# Shaping a minibinder against a DUF427 protein

The binder covers a patch of strands and loops on a DUF427 domain-containing protein from Micrococcaceae. This surface mixes aromatic and other nonpolar side chains with acidic and basic ones.

Target sequence: MVRAIWNGKVIAESEDTVMVEGNHYFPREAVNPLYLRESDMYSACPWKGQAGYHTLEVDGQVNVDAAWFYSEPKKRAAPIKDRIAFWRGVTIEA

Starting minibinder, 94 residues: GAQIYADASGNGHLRMFPPDRPVPADPPQGETPRPIRTAEEYERAAAAVLADFRAWIARLEASDSPRDRRKGRAYRRWLEEAMPELEAVLEELR

Folding the sequences together gives this model.
């Protein structure tokens, strides 16, 4: 069981994560949508493709762009399509 | 704002930030970015990721979806505003 924790709350929990470059990618349905906010941040990886982002909000505290995902990944990254990974102080417990 | 960086394997990445958002101090996506040390390395890293981003912007702007068209226009504007920052980095490496 893998959990993502921020500001004392479990943001996501799953036994079905994909590990890429040291990051756990959670199924989107495993992420608690109450904590997700829209973001327009963008990044691009040469082999994964273009990433979109979500901001986390937990108990009035905001972690800007702390989650990312690839909705149209390149072929090598097909296994992480639409999954969500976390950074910016989000703790991963495996 | 915008940032081009290299990952541990030397592949170039792009991060785009909405206007007026400070560049985060945190490593991107939990990576340990490696400094790009030469103008040639920077140009090579940038060429692929910028070409991909421009192609994606063009696809969004050509979409039948008004939301996609607005998103593509916003990203084009952000990129245009960020190009001097990216070019300044290249000049510092020369």
């Amino acid at each position: 069981m893998v959990r993502a924790i921020w500001n004392g709350k479990v943001i996501a929990e799953s036994e079905d994560t994909v590990m890429v470059e040291g990051n756990h990618y959670f199924p989107r349905e495993a992420v608690n949508p109450l904590y997700l906010r829209e973001s327009d941040m963008y990044s691009a990886c040469p082999w994964k493709g273009q990433a979109g982002y979500h901001t986390l909000e937990v108990d009035g505290q905001v972690n800007v762009d702390a989650a990312w995902f690839y909705s149209e990944p390149k072929k090598r990254a097909a296994p992480i399509k639409d999954r969500i990974a976390f950074w910016r102080g989000v703790t991963i417990e495996a | 704002g915008a940032q081009i960086y290299a990952d541990a394997s030397g592949n170039g990445h792009l991060r785009m930030f909405p206007p007026d958002r400070p560049v985060p101090a945190d490593p991107p996506q939990g990576e340990t970015p490696r400094p790009i040390r030469t103008a040639e390395e920077y140009e090579r890293a940038a060429a692929a990721v910028l070409a991909d981003f421009r192609a994606w912007i063009a696809r969004l702007e050509a979409s039948d979806s008004p939301r996609d068209r607005r998103k593509g226009r916003a990203y084009r504007r952000w990129l245009e505003e960020a190009m001097p920052e990216l070019e300044a980095v290249l000049e510092e490496l020369r």

All structures and outcomes here are computed, and none of these binders has been made or assayed. Mutations are always in the binder, and each variant is built from and compared with the incumbent, the best design so far.

## Variant 1: R to V at position 21, P to R at 28, Y to L at 75

R21 and P28 lie in a loop and Y75 in helix 2. Their contacts are unknown because the starting design cannot be placed reliably on the target. Predicted affinity decreases. The variant is not reliably placed either, leaving the result unexplained.

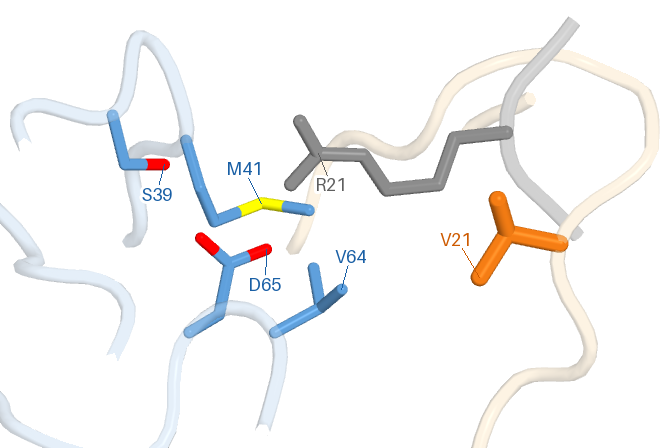
R to V at position 21 near target S39, M41, V64 and D65, with the old side chain gray, the new one orange and target residues blue. These views use one predicted model apiece and draw its polar contacts as dashes; the discussion ignores those that don't recur across predictions.

## Variant 2: V to A at position 49, Y to V at 75

V49 in helix 1 and Y75 in helix 2, neither with known partners, both get smaller. The pair is predicted to be deleterious. No dependable binding geometry emerges to show why.

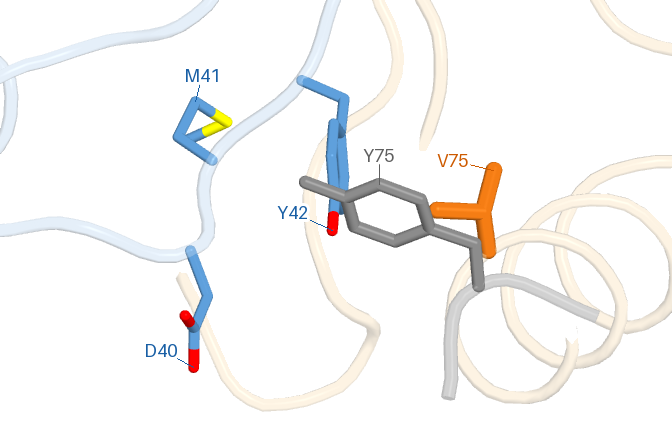
Y to V at position 75, with target D40, M41 and Y42.

## Variant 3: G to L at position 12, M to W at 16, F to Y at 53

G12 and M16 in strand 2 gain bulk, and F53 in helix 1 gains a hydroxyl; their original contacts are undefined. Predicted affinity falls, and the binder's placement stays uncertain.

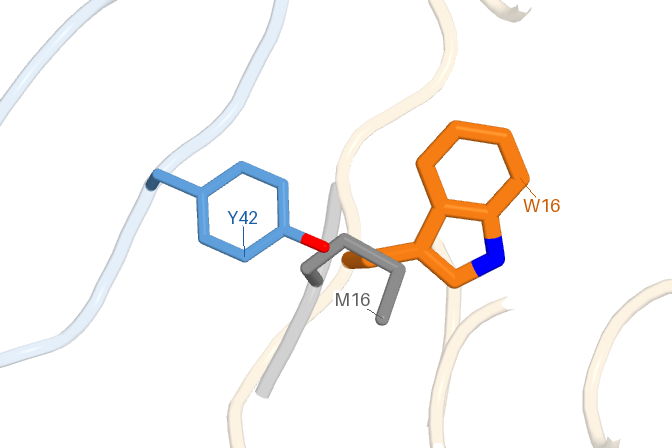
M to W at position 16, with target Y42.

## Variant 4: F to A at position 53, A to K at 74

Helix 1 loses an aromatic ring and helix 2 gains a positive charge, again at sites without assigned contacts. The modelled interface improves, making this the incumbent.

The binder now has a credible placement. Its A53 grazes target Y42 and Q50, and its K74 forms a salt bridge with target D40. Removing the ring may relieve crowding, and the charge pair may anchor helix 2, but the two effects cannot be separated.

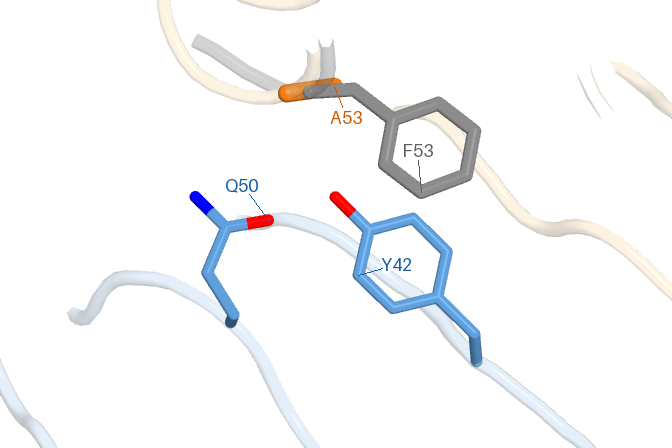
F to A at position 53, with target Y42 and Q50.

## Variant 5: L to R at position 14, A to L at 53

L14 in strand 2 rests against target Y42 and shares a backbone hydrogen bond with target A44, while binder A53 skims target Y42 and Q50. Predicted affinity decreases sharply, and the binding geometry becomes uncertain. A charge or extra bulk may fit poorly in the nonpolar packing around that tyrosine.

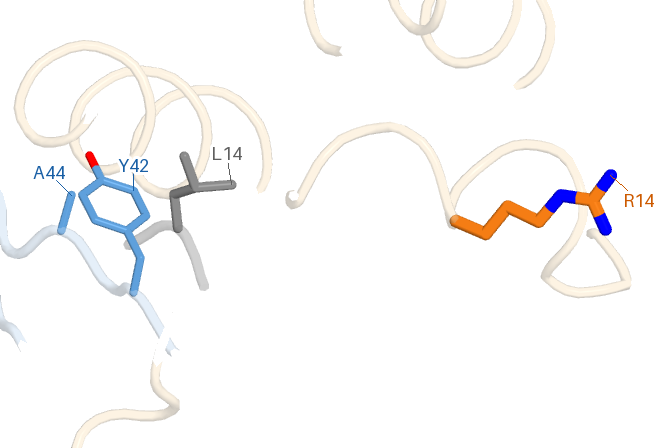
L to R at position 14, laid onto the earlier design's pose, with target Y42 and A44.

## Variant 6: N to T at position 11, R to V at 59

N11 in strand 2 lies against target P46, and R59 in helix 1 just reaches target E72. The modelled interface deteriorates, with no trustworthy new contacts. One possible cost is replacing a positive, helix-friendly residue near an acid with a short, branched one.

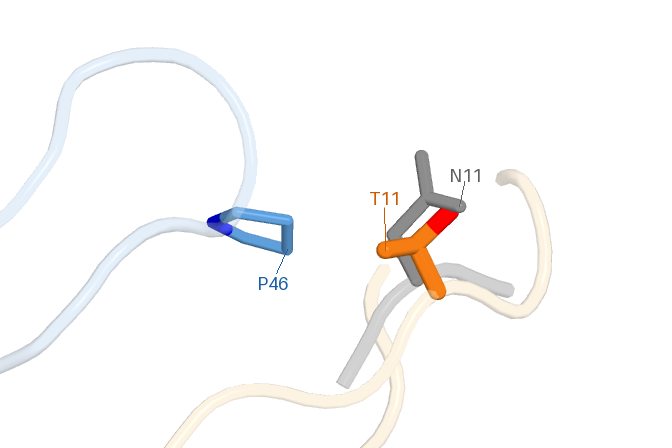
N to T at position 11, with target P46.

## Variant 7: M to Y at position 16, P to L at 28, V to W at 49

M16 meets target Y42 through both packing and a backbone hydrogen bond. P28 sits against target W87, and V49 against target A44. The combination is predicted to be strongly deleterious. The binder loses its defined placement, perhaps because the larger side chains overfill these sites.

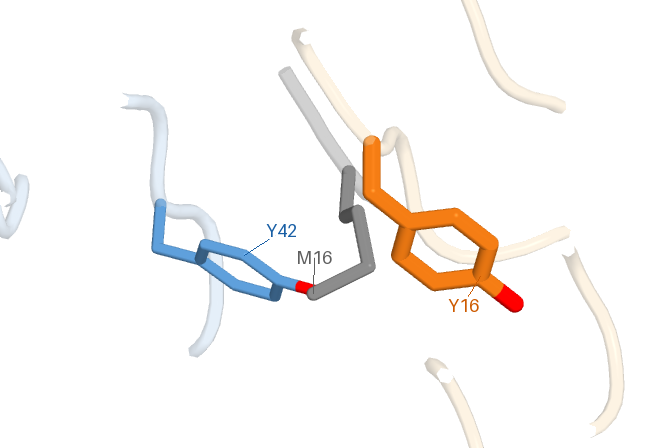
M to Y at position 16, with target Y42.

## Variant 8: N to L at position 11, R to H at 15, Y to Q at 75

N11 contacts target P46, R15 in the same strand contacts target M41 and S43, and Y75 contacts target Y42. Predicted affinity increases, and all three mutations enter the incumbent.

L11 keeps the proline contact, while H15 keeps the methionine but not the serine. Q75 stays against target Y42 and hydrogen-bonds to the backbone of target D40. Binder A53, W56 and K74 gain packing against target Y42, E72 and D40 respectively, although binder D26 loses its salt bridge with target R88. Leucine plausibly suits the nonpolar proline ring, but its contribution is not isolated.

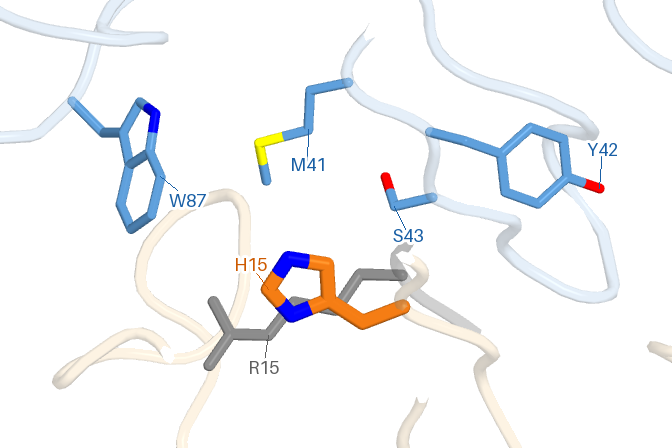
R to H at position 15, with target M41, Y42, S43 and W87.

## Variant 9: L to G at position 11, D to V at 52, R to E at 59

L11 covers target P46. In helix 1, D52 makes a backbone hydrogen bond to target Q50 and a salt bridge with target K74, while R59 pairs with target E72. The modelled interface deteriorates severely and loses its definition. Likely reasons include lost packing, the removal of these charge pairs, and an acid now facing an acid.

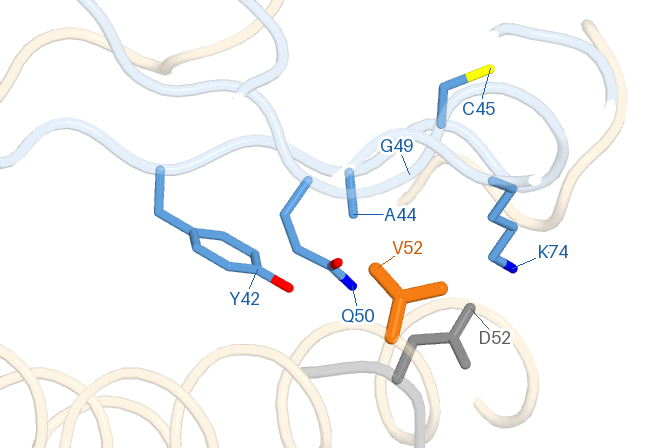
D to V at position 52, laid onto the earlier design's pose, with target residues including Y42, Q50 and K74.

## Variant 10: A to G at position 53, Q to D at 75

A53 and Q75 both touch target Y42, and Q75 also bonds to the backbone of target D40. Predicted affinity drops steeply, leaving no reliable contacts to inspect. Glycine may loosen helix 1, and aspartate may be repelled by target D40.

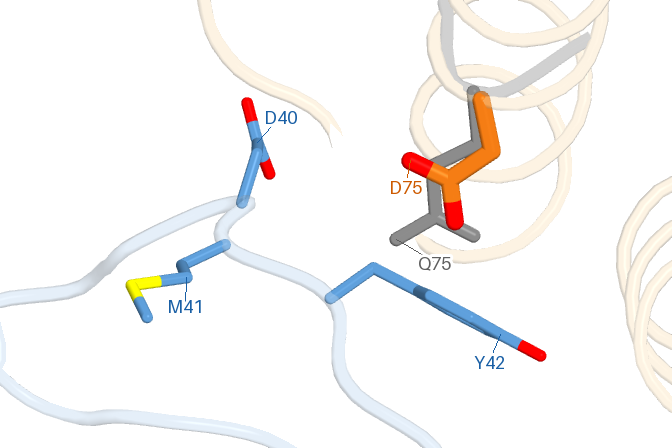
Q to D at position 75, laid onto the earlier design's pose, with target D40, M41 and Y42.

## Variant 11: L to I at position 14, R to K at 21, Q to I at 75

L14 engages target Y42 and A44, R21 forms a salt bridge with target D65, and Q75 meets target D40 and Y42. Together the mutations are predicted to be highly deleterious, and the placement becomes unreliable. Isoleucine at 75 cannot make a side-chain hydrogen bond, though the two conservative swaps could also disturb shape or reach.

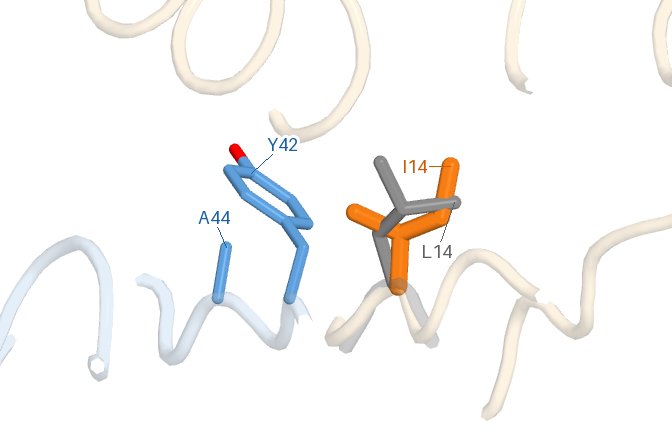
L to I at position 14, laid onto the earlier design's pose, with target Y42 and A44.

## Variant 12: Q to G at position 29, K to R at 74, Q to Y at 75

Loop residue Q29 hydrogen-bonds to target Y53, W68 and Y70 and leans on that tryptophan. Binder K74 pairs with target D40, beside Q75 on target D40 and Y42. Predicted affinity decreases, with no clear docking arrangement. Losing the Q29 side chain could release the loop, but the helix mutations may also matter.

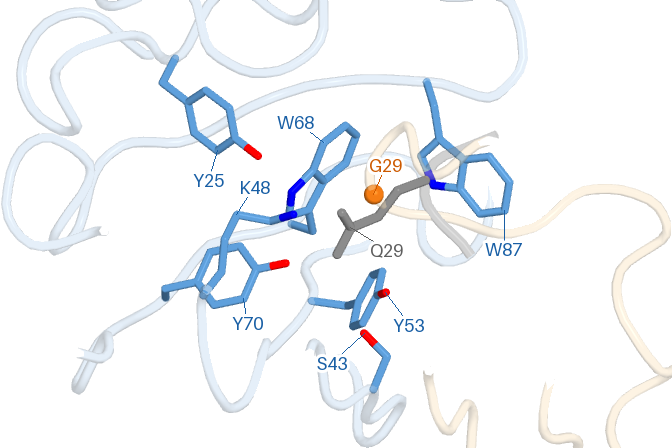
Q to G at position 29, with target residues including Y53, W68, Y70 and W87.

## Variant 13: L to A at position 11, D to S at 52, Q to I at 75

L11 touches target P46, D52 engages target Q50 and K74, and Q75 meets target D40 and Y42. A large decrease in predicted affinity follows. The new contacts are uncertain, but reduced packing, a missing charge and a lost hydrogen bond are all plausible causes.

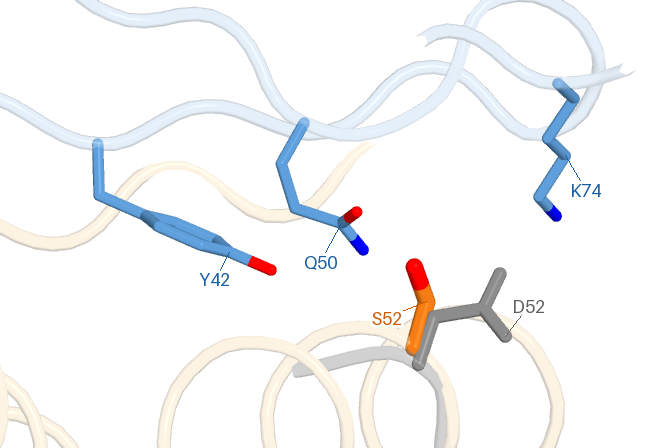
D to S at position 52, laid onto the earlier design's pose, with target Y42, Q50 and K74.

## Variant 14: H to R at position 15, F to P at 17, Q to Y at 75

H15 rests on target M41, loop residue F17 has no consistent partner, and Q75 contacts target D40 and Y42. The modelled interface improves greatly, and this variant becomes the incumbent.

R15 and P17 both lie against target M41. Y75 keeps the hydrogen bond to the backbone of target D40 and presses against target D40 and Y42. Binder P18 gains contact with target D40, R21 hydrogen-bonds to target S39, and D26 regains its salt bridge with target R88. The packing that binder W56 and K74 acquire in variant 8 is lost.

Proline may hold the loop in a shape that fits the target. Because R15 and Y75 restore starting residues, the net advance over variant 4 belongs jointly to L11 and P17. Tyrosine at 75 also appears in variant 12, a reminder that a combination's outcome need not describe each member.

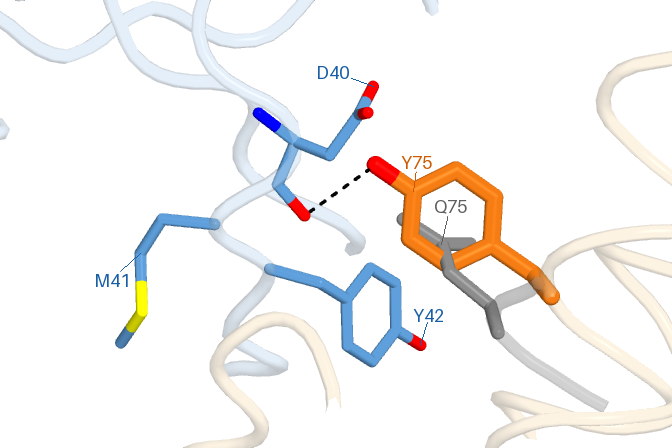
Q to Y at position 75, with target D40, M41 and Y42.

## Variant 15: P to V at position 17, Q to E at 29, A to M at 53

P17 contacts target M41, Q29 now lies against target W68 and W87, and A53 touches target Y42. This set is predicted to be deleterious.

V17 and M53 keep the same partners, but E29 leaves the tryptophans and makes a backbone hydrogen bond to target N23. Binder P24 gains contact with target W87 and R88, while binder M16 and Y75 lose their packing against target Y42. Methionine may crowd its neighbours off that ring, and glutamate may suit the aromatic patch less well.

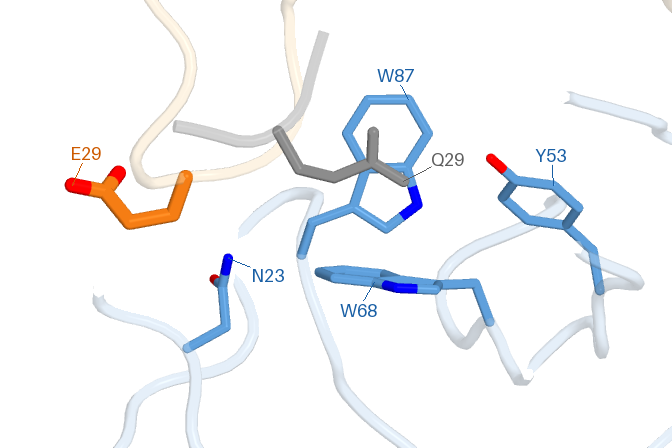
Q to E at position 29, with target N23, Y53, W68 and W87.

## Variant 16: L to A at position 14, R to P at 15, W to Y at 78

L14 engages target Y42 and A44, R15 touches target M41, and W78 in helix 2 rests on target D40. Predicted affinity decreases markedly, and no dependable placement remains. Proline probably distorts the pairing strand, while the smaller residues at 14 and 78 may give up packing.

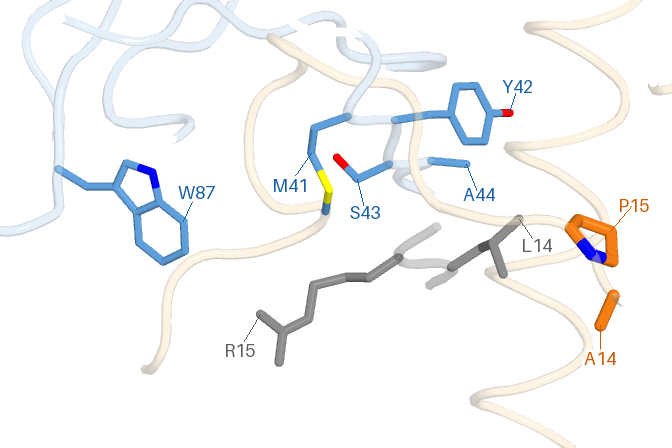
R to P at position 15 and L to A at position 14, laid onto the earlier design's pose, with target M41, Y42, S43, A44 and W87.

## What this target wants from a binder

Variant 14 is the best design overall, with predicted affinity far above the start. It carries N to L at position 11, F to P at 17, F to A at 53 and A to K at 74.

Final sequence: GAQIYADASGLGHLRMPPPDRPVPADPPQGETPRPIRTAEEYERAAAAVLADARAWIARLEASDSPRDRRKGRKYRRWLEEAMPELEAVLEELR

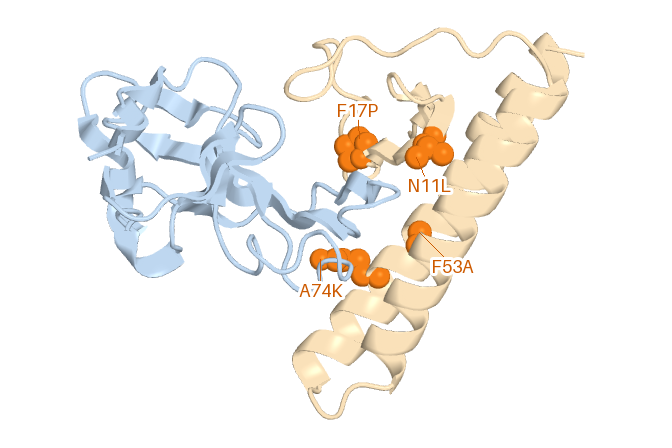
The final complex, with the target pale blue, the binder pale orange and side chains that differ from the start as orange spheres.

The predictions favor a binder strand whose L14 and M16 pair with the backbone of target A44 and Y42. Target Y42 is the hub, surrounded by binder L14, M16, W56, Y75 and a small A53. Nonpolar L11 covers target P46, compact P17 joins R15 against target M41, and neutral Q29 lies on target W68 and W87.

Complementary charges complete the modelled interface: binder R21, R59 and K74 meet target D65, E72 and D40, while binder D26 and D52 meet target R88 and K74.

Since every variant combines mutations, single-position rules remain inferences. With that caution, the predictions argue against added charge or bulk around target Y42, proline within the pairing strand, very small side chains at positions 11, 14 and 29, an acidic or purely aliphatic residue at 75, and removing or reversing the paired charges.